# Recognizing a mixed polar and nonpolar site on alkyl hydroperoxide reductase C

This site on bacterial alkyl hydroperoxide reductase C places small nonpolar side chains among charged groups and exposed backbone. A binder must cover the nonpolar surface while offering partners to polar groups that give up their water. The structures here are models, and every effect on binding is an estimate that no experiment has checked.

Target sequence: MSDSGRSEAEGQVQLAIGDPAPDFTLATHNEGELNLAWYQGRKNVVLAFYPADWTPVCSTQVPEYQKKIERFEELDCQLFCLSCDSVPCHIAWAKSMSGLDFPLMADFWPHGEVARKYGVLNRKGYAERTVFLIDKKGIIRWIERLHPADLPNNDDLFEQLAKLNA

Starting minibinder: PKSVKELAEELIEMMRQNGMLDMEALAVLKELIKRSEEEGAPGVENLYDIYDSVDDPYPNIEEKIEKLEEFLKAVQ

Predicted starting complex, target first:
């Protein structure tokens, strides 16, 4: 299910394949502040928005990315995972999962500002589980929007990434 | 095979024992929903409420257990 129409976060712009990815700079648990536009011309980017640190589906999703970190590297891709949690929360959570080799980004203040730019901040104040694939030109090439209890399909993601590097 | 009542009771026990709805409990919830839909069980909306809130940053295990207890009352 790629695009089901209007986001539950009414009043936000819903992004589509072919749109430029909105730029941002966010603090991370492991690499200070990182800017999205810096990756243009350098790497593909996957943005994986998730509801919250420590919750059960998120706690399966994020370690699965770590197990497959070499696939992201092979496909010349930077992975970022984003929630509205603070940096200290991200640090503690990453440590509880034995460390992560990709950034957890803190969309903490202004609260959910980046999630809002991406049309995924819901009315309960957290990000819907949504994966965006952004190419080296900064253009959104694929979107996976998920029910809160569903895990992203990483095989589909890697297939889409492989098409970009072909 | 376990009845919807037995699955719901099992799920309550798992959640009480762990203090949360973890991934193992989520799998039981998914089976419970599937079976409840197949059987036309009353009260399935209580199960959807839990399912929709699995990763909410506002966890309240007692509220989820209350929903399962309402489901159990509905199926008798």
């Amino acid at each position: 299910m790629s695009d089901s129409g209007r986001s539950e976060a009414e009043g936000q712009v819903q992004l589509a394949i072919g749109d430029p990815a909105p730029d941002f700079t966010l603090a991370t648990h492991n690499e200070g502040e990182l800017n999205l536009a810096w990756y243009q011309g350098r790497k593909n980017v996957v943005l994986a928005f998730y509801p919250a640190d420590w919750t059960p589906v998120c706690s399966t999703q994020v370690p699965e990315y770590q197990k497959k970190i070499e696939r992201f590297e092979e496909l010349d891709c930077q992975l970022f995972c984003l929630s509205c949690d603070s940096v200290p929360c991200h640090i503690a959570w990453a440590k509880s999962m034995s460390g992560l080799d990709f950034p957890l980004m803190a969309d903490f203040w202004p609260h959910g500002e980046v999630a809002r730019k991406y049309g995924v901040l819901n009315r309960k104040g957290y990000a819907e589980r949504t994966v965006f694939l952004i190419d080296k030109k900064g253009i959104i090439r694929w979107i996976e929007r998920l029910h809160p209890a569903d895990l992203p399909n990483n095989d589909d993601l890697f297939e889409q990434l492989a098409k970009l590097n072909a | 095979p376990k009845s919807v009542k037995e699955l719901a009771e099992e799920l309550i026990e798992m959640m009480r024992q762990n203090g949360m709805l973890d991934m193992e409990a989520l799998a039981v919830l998914k089976e419970l929903i599937k079976r409840s839909e197949e059987e036309g069980a009353p009260g399935v909306e209580n199960l959807y409420d839990i399912y929709d809130s699995v990763d909410d940053p506002y966890p309240n295990i007692e509220e989820k257990i209350e929903k399962l207890e309402e489901f159990l009352k509905a199926v008798q």

The binder approaches with its second and third helices and with loop residues, including positions 54–58. Each round mutates the best design so far, called the reference, and is compared with it.

## The binder's loops and third helix

Round 1 combines L21→V, Y51→N and V54→E, and predicted binding is much weaker. In the reference, binder L21 grazes target P56, binder Y51 rests against target H147 and A149, and binder V54 lies against target V57 and A149. The variant has no reliable bound model. Putting polar groups against this largely nonpolar surface may be costly, but no single mutation can be blamed.

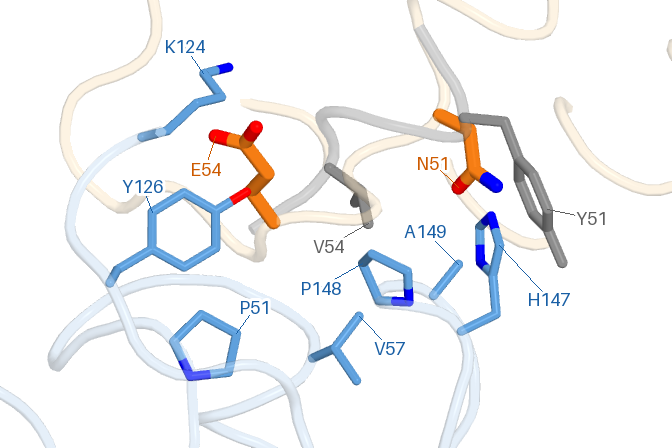
V54→E and Y51→N, overlaid on the reference pose near target V57, H147 and A149, with old side chains gray, new ones orange and target residues blue. Each close-up shows one of several predicted models, with close polar atoms joined by dashes; the text counts only contacts that most of the models share.

Round 2, with L21→Y, V54→H and D55→E, also gives much weaker predicted binding. In the reference, binder D55 nestles against target P51, T55 and V57. It hydrogen-bonds to target T55 and the backbone of V57 and C58, and forms a salt bridge with R129. Glutamate keeps the charge but may reach too far for this arrangement. With other mutations present and the placement uncertain, that remains conjecture.

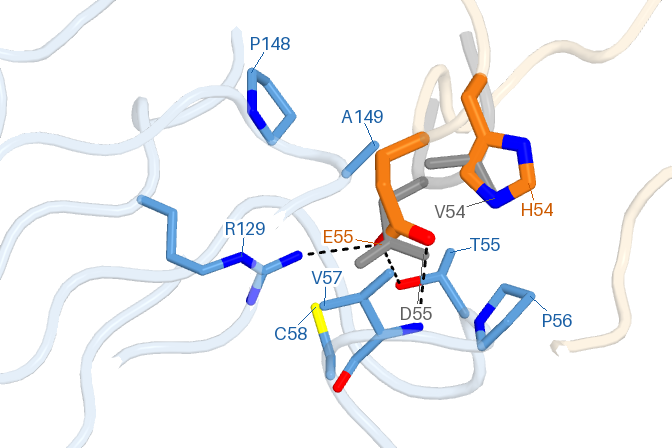
D55→E and V54→H near target T55, V57, C58 and R129.

Round 3 pairs D55→N with D56→P, and predicted binding is far weaker. Binder D56 normally forms a salt bridge with target K124 and both touches and hydrogen-bonds to target Y126. The mutations remove neighboring negative charges and restrict the loop's backbone, and no dependable complex emerges.

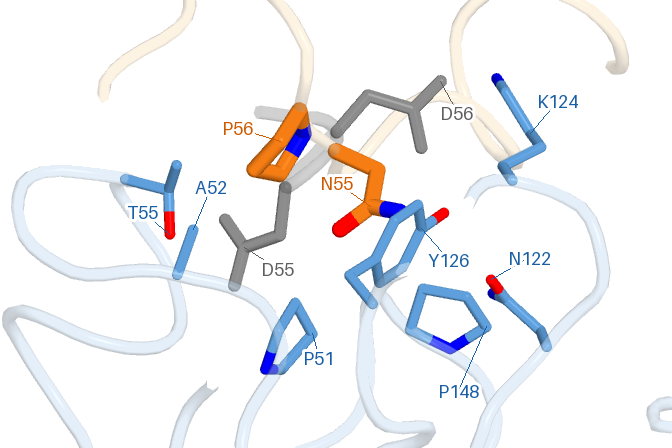
D55→N and D56→P, overlaid on the reference pose near target T55, K124 and Y126.

In round 4, L21→F and D55→H leave predicted binding much weaker, again without a trustworthy placement. A bulky, mostly neutral histidine seems a poor substitute for the carboxylate facing target R129, although the phenylalanine could also contribute.

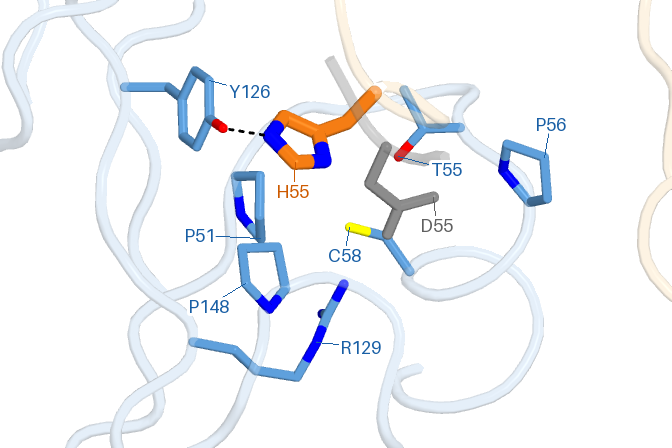
D55→H near target T55, C58 and R129.

Round 5 brings D52→S and Y58→W, and predicted binding is weaker. Binder D52, in the third helix, hydrogen-bonds to target H147, whereas serine only brushes target K124 and P148. At binder position 58, tryptophan lies against target K124 and Y126 but lacks the tyrosine's hydrogen bond to the K124 backbone. The added aromatic contact apparently fails to repay the lost polar ones. The starting design remains the reference.

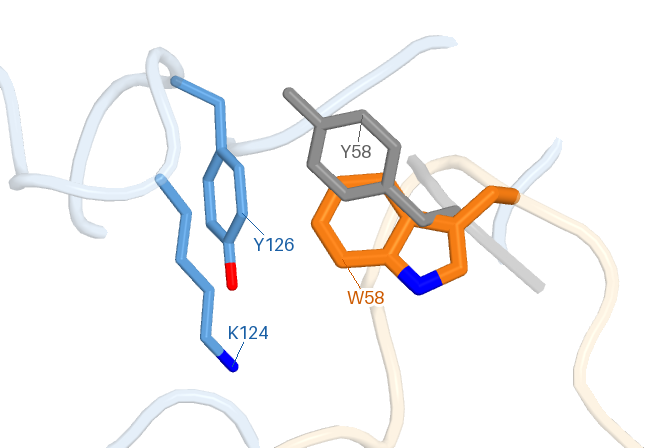
Y58→W beside target K124 and Y126.

## The loop along target A52, K124 and Y126

With P59→V in round 6, predicted binding is stronger. The binder's proline has no lasting target contact, and valine only skims target K124. Nearby, binder Y58 gains contact with target Y126, while binder M23 loses contact with target P56. Releasing proline's constraint may let the loop settle more favorably. This variant becomes the reference.

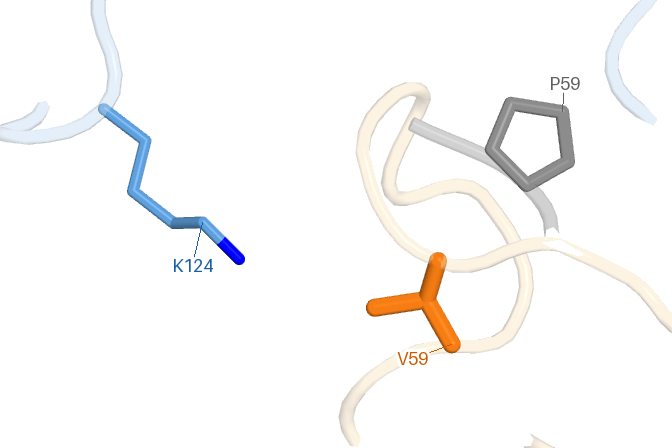
P59→V near target K124.

Round 7 tests D56→H alone, and predicted binding becomes much weaker. Histidine touches target K124 and Y126, but the salt bridge to K124 is gone, and binder Y58 no longer rests against either residue. The aspartate probably both complements the lysine's charge and helps position the neighboring loop.

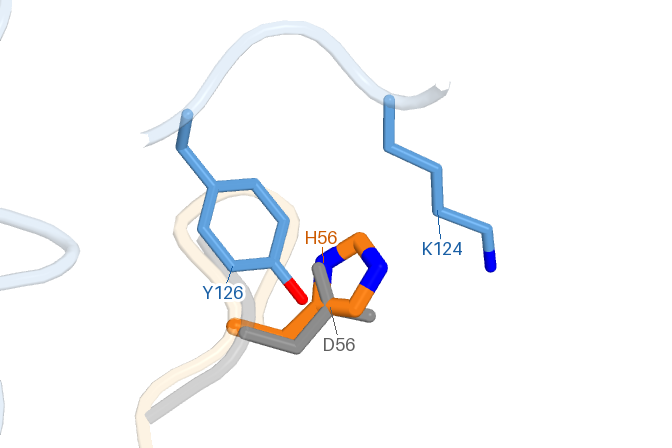
D56→H beside target K124 and Y126.

Round 8 combines Y51→G and D56→L, with far weaker predicted binding and no credible bound arrangement. Glycine removes the side chain that covers target H147 and A149 and may loosen the binder's third helix. Leucine cannot pair with the charge of target K124. Either could account for the result.

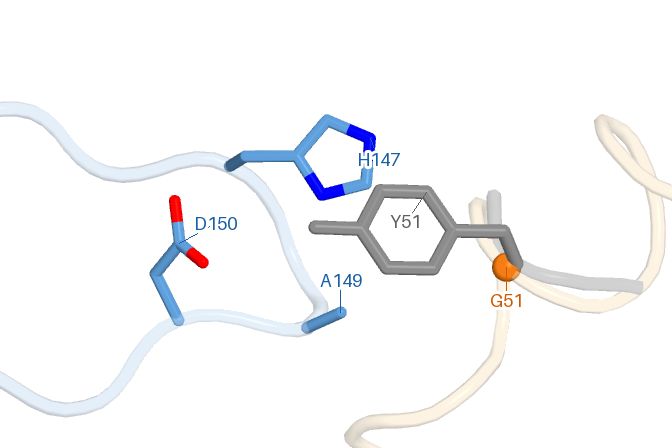
Y51→G, overlaid on the reference pose near target H147, A149 and D150.

For P57→H in round 9, predicted binding is much weaker. Both the binder's proline and its replacement lie against target A52 and Y126, so the contacts do not explain the difference. Proline may hold the loop in a shape that histidine cannot maintain.

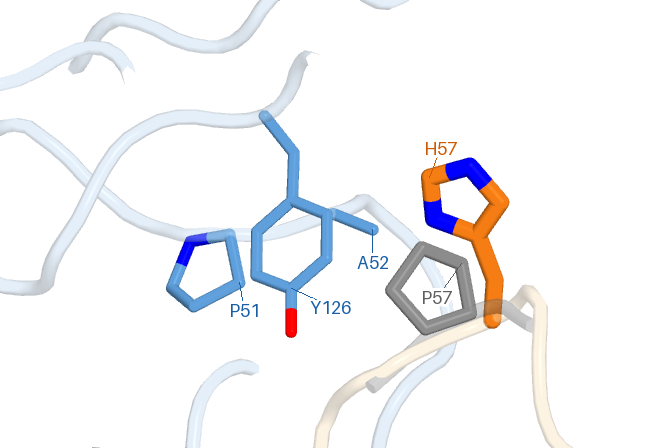
P57→H near target P51, A52 and Y126.

## The center of the loop

Round 10 introduces D55→P, which makes predicted binding far weaker. Proline touches target P51, Y126 and P148, but forms neither the salt bridge to R129 nor the hydrogen bonds to the backbone of V57 and C58. Binder V54 and D56 also lose their close fit against target V57 and Y126, respectively. Binder M23 shifts from target T60 to P56, and binder K30 gains polar contacts with target A149 and D150. Those peripheral gains appear unable to replace the aspartate's network.

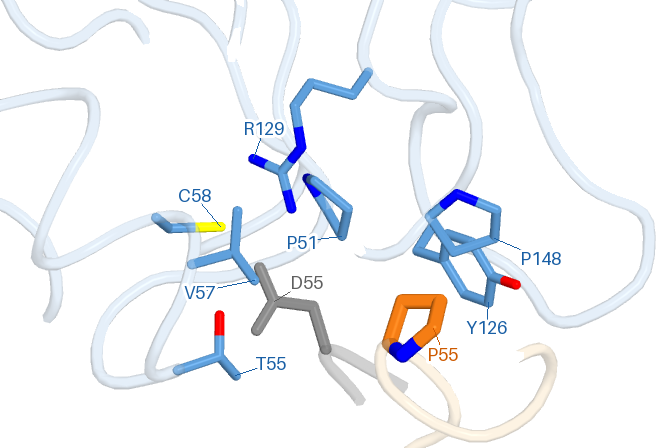
D55→P among target P51, V57, C58, Y126, R129 and P148.

Predicted binding is weaker with P57→V in round 11, though less severely than with histidine. Valine keeps contact with target Y126 but loses A52. Together, the two replacements suggest that proline's compact ring and fixed backbone both suit this spot. The reference still differs from the start only by P59→V.

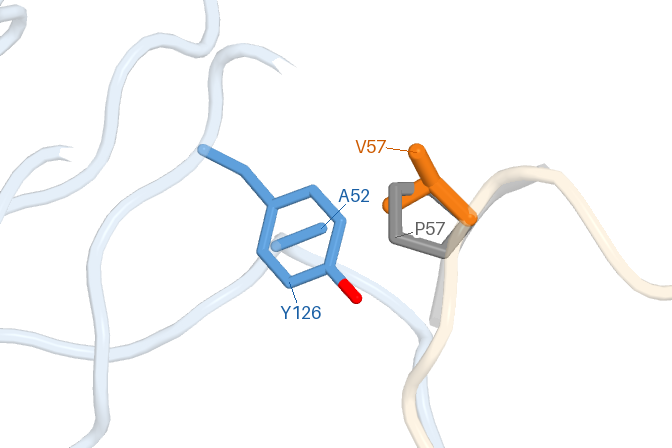
P57→V beside target A52 and Y126.

## The helices and the rim

Round 12 makes R16→K, M20→E and S36→A, and predicted binding is stronger. Binder positions 16 and 36, in the first and second helices, have no persistent target contact before or after. In the intervening loop, binder M20 rests on target P56, which the glutamate only grazes. The contacts offer no clear explanation, though alanine could stabilize its helix. All three mutations enter the reference, with their separate effects unknown.

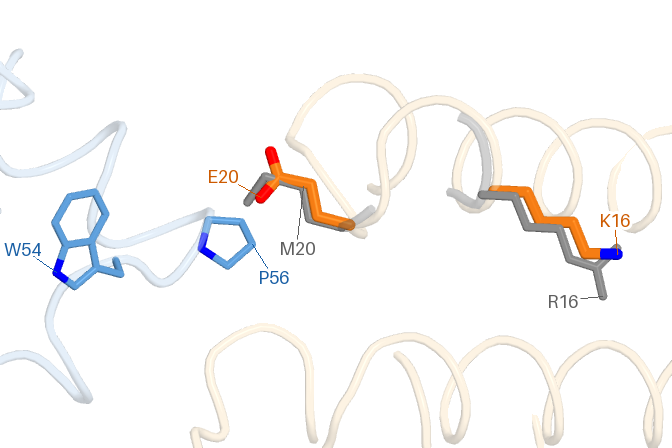
M20→E and R16→K, with target W54 and P56.

Round 13 pairs I50→V with Y51→R in the third helix, giving stronger predicted binding. Neither residue at binder position 50 keeps in contact with the target. Arginine retains the tyrosine's contact with target H147 but gives up A149. Elsewhere, binder K30 gains a hydrogen bond to the target A149 backbone, binder V54 reaches target P56, and binder D55 settles against target C58. The pair may seat the binder more closely. Positive charge could also suit nearby target D150, although the arginine forms no salt bridge. Both mutations are carried forward.

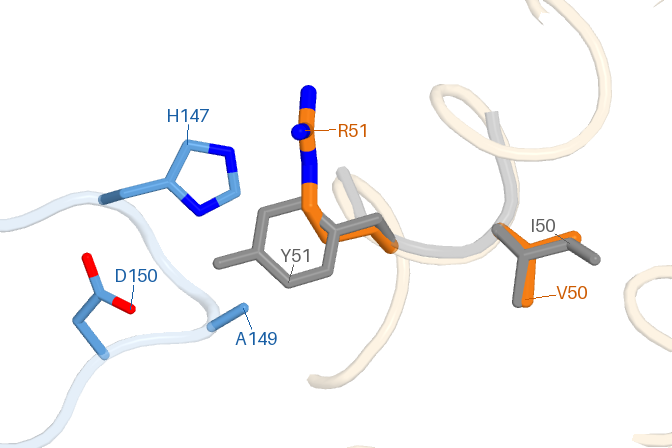
Y51→R and I50→V near target H147, A149 and D150.

## The pocket at target R129 and its surroundings

Round 14 isolates D55→N, and predicted binding is much weaker. Asparagine has nearly the same shape and keeps hydrogen bonds to target T55 and the V57 backbone. It loses the R129 salt bridge and trades the backbone bond to target C58 for one to P148. Binder V54 shifts from target P56 to P148, binder D56 loses its hydrogen bond to target Y126, and binder P57 leaves target A52. So small a chemical change suggests that the carboxylate itself, charged and accepting hydrogen bonds at both oxygens, organizes the loop.

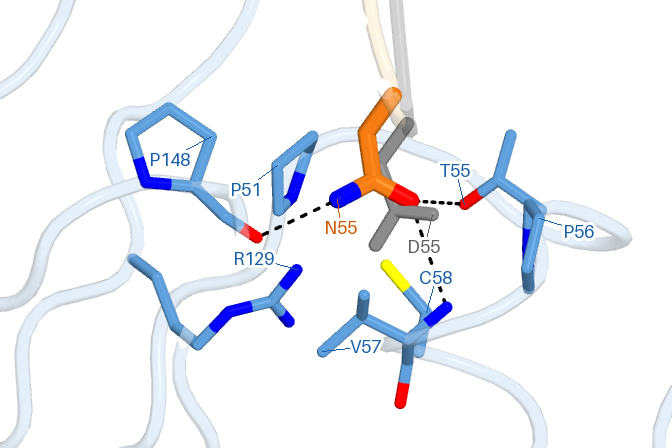
D55→N among target T55, V57, C58, R129 and P148.

In round 15, R51→E and D55→G give far weaker predicted binding. Glutamate touches target H147 and A149 but brings negative charge close to target D150. Glycine makes only glancing contacts in place of the aspartate's polar network. Binder V54 loses target P56 and V57, and binder K30 touches target A149 without its backbone hydrogen bond. Repulsion and an emptied pocket may both contribute, and the reference is unchanged.

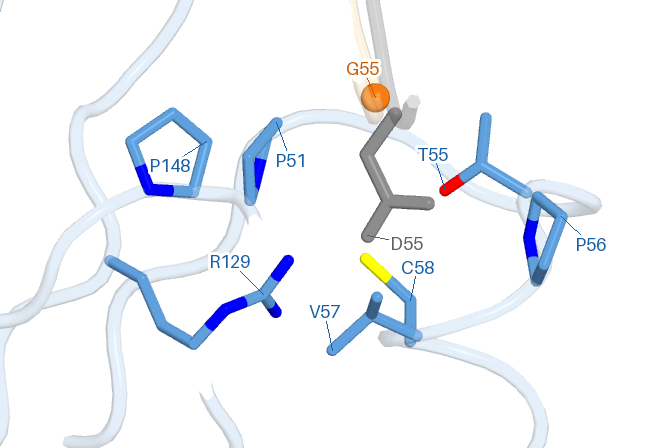
D55→G near target P51, T55, C58 and R129.

## The assembled interface

The best design is that of round 13, carrying R16→K, M20→E, S36→A, I50→V, Y51→R and P59→V. Its interface is modeled with confidence, and its predicted binding is much stronger than that of the start.

Final sequence: PKSVKELAEELIEMMKQNGELDMEALAVLKELIKRAEEEGAPGVENLYDVRDSVDDPYVNIEEKIEKLEEFLKAVQ

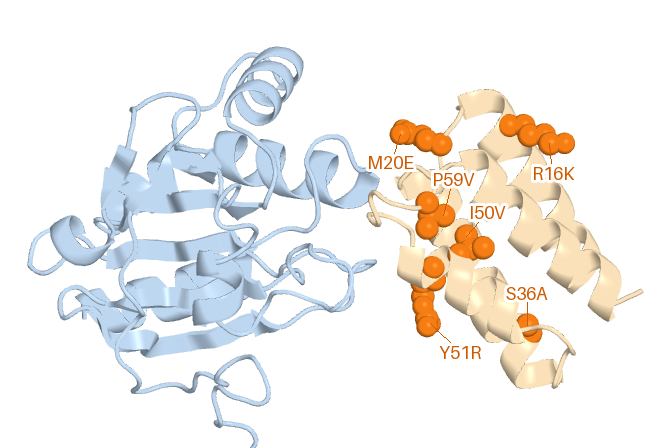
The final complex, with the target pale blue, the binder pale orange and side chains that differ from the start as orange spheres.

## What the target asks of a binder

The predictions favor a loop that presents aspartate at binder position 55 to target R129, T55 and the backbone of V57 and C58. They also favor aspartate at 56, facing target K124 and Y126, and proline at 57, against target A52 and Y126. Valine is preferred to proline at binder position 59.

Support for the surrounding positions is less direct. Binder V54 offers a compact nonpolar side chain to target P56, V57 and A149, while binder D52 and Y58 hydrogen-bond to target H147 and the K124 backbone. Binder R51, favored together with V50, lies against target H147. From the second helix, never mutated at these positions, binder M23 covers target V57, T60 and L151, binder L26 covers target A149, and binder K30 pairs with target D150.

The models argue against neutralizing either loop aspartate or replacing binder P57 and, more tentatively, against polar residues at binder position 54 or negative charge near target D150. Improvement is predicted to come from adjusting the surroundings while preserving the charge and shape of the central loop.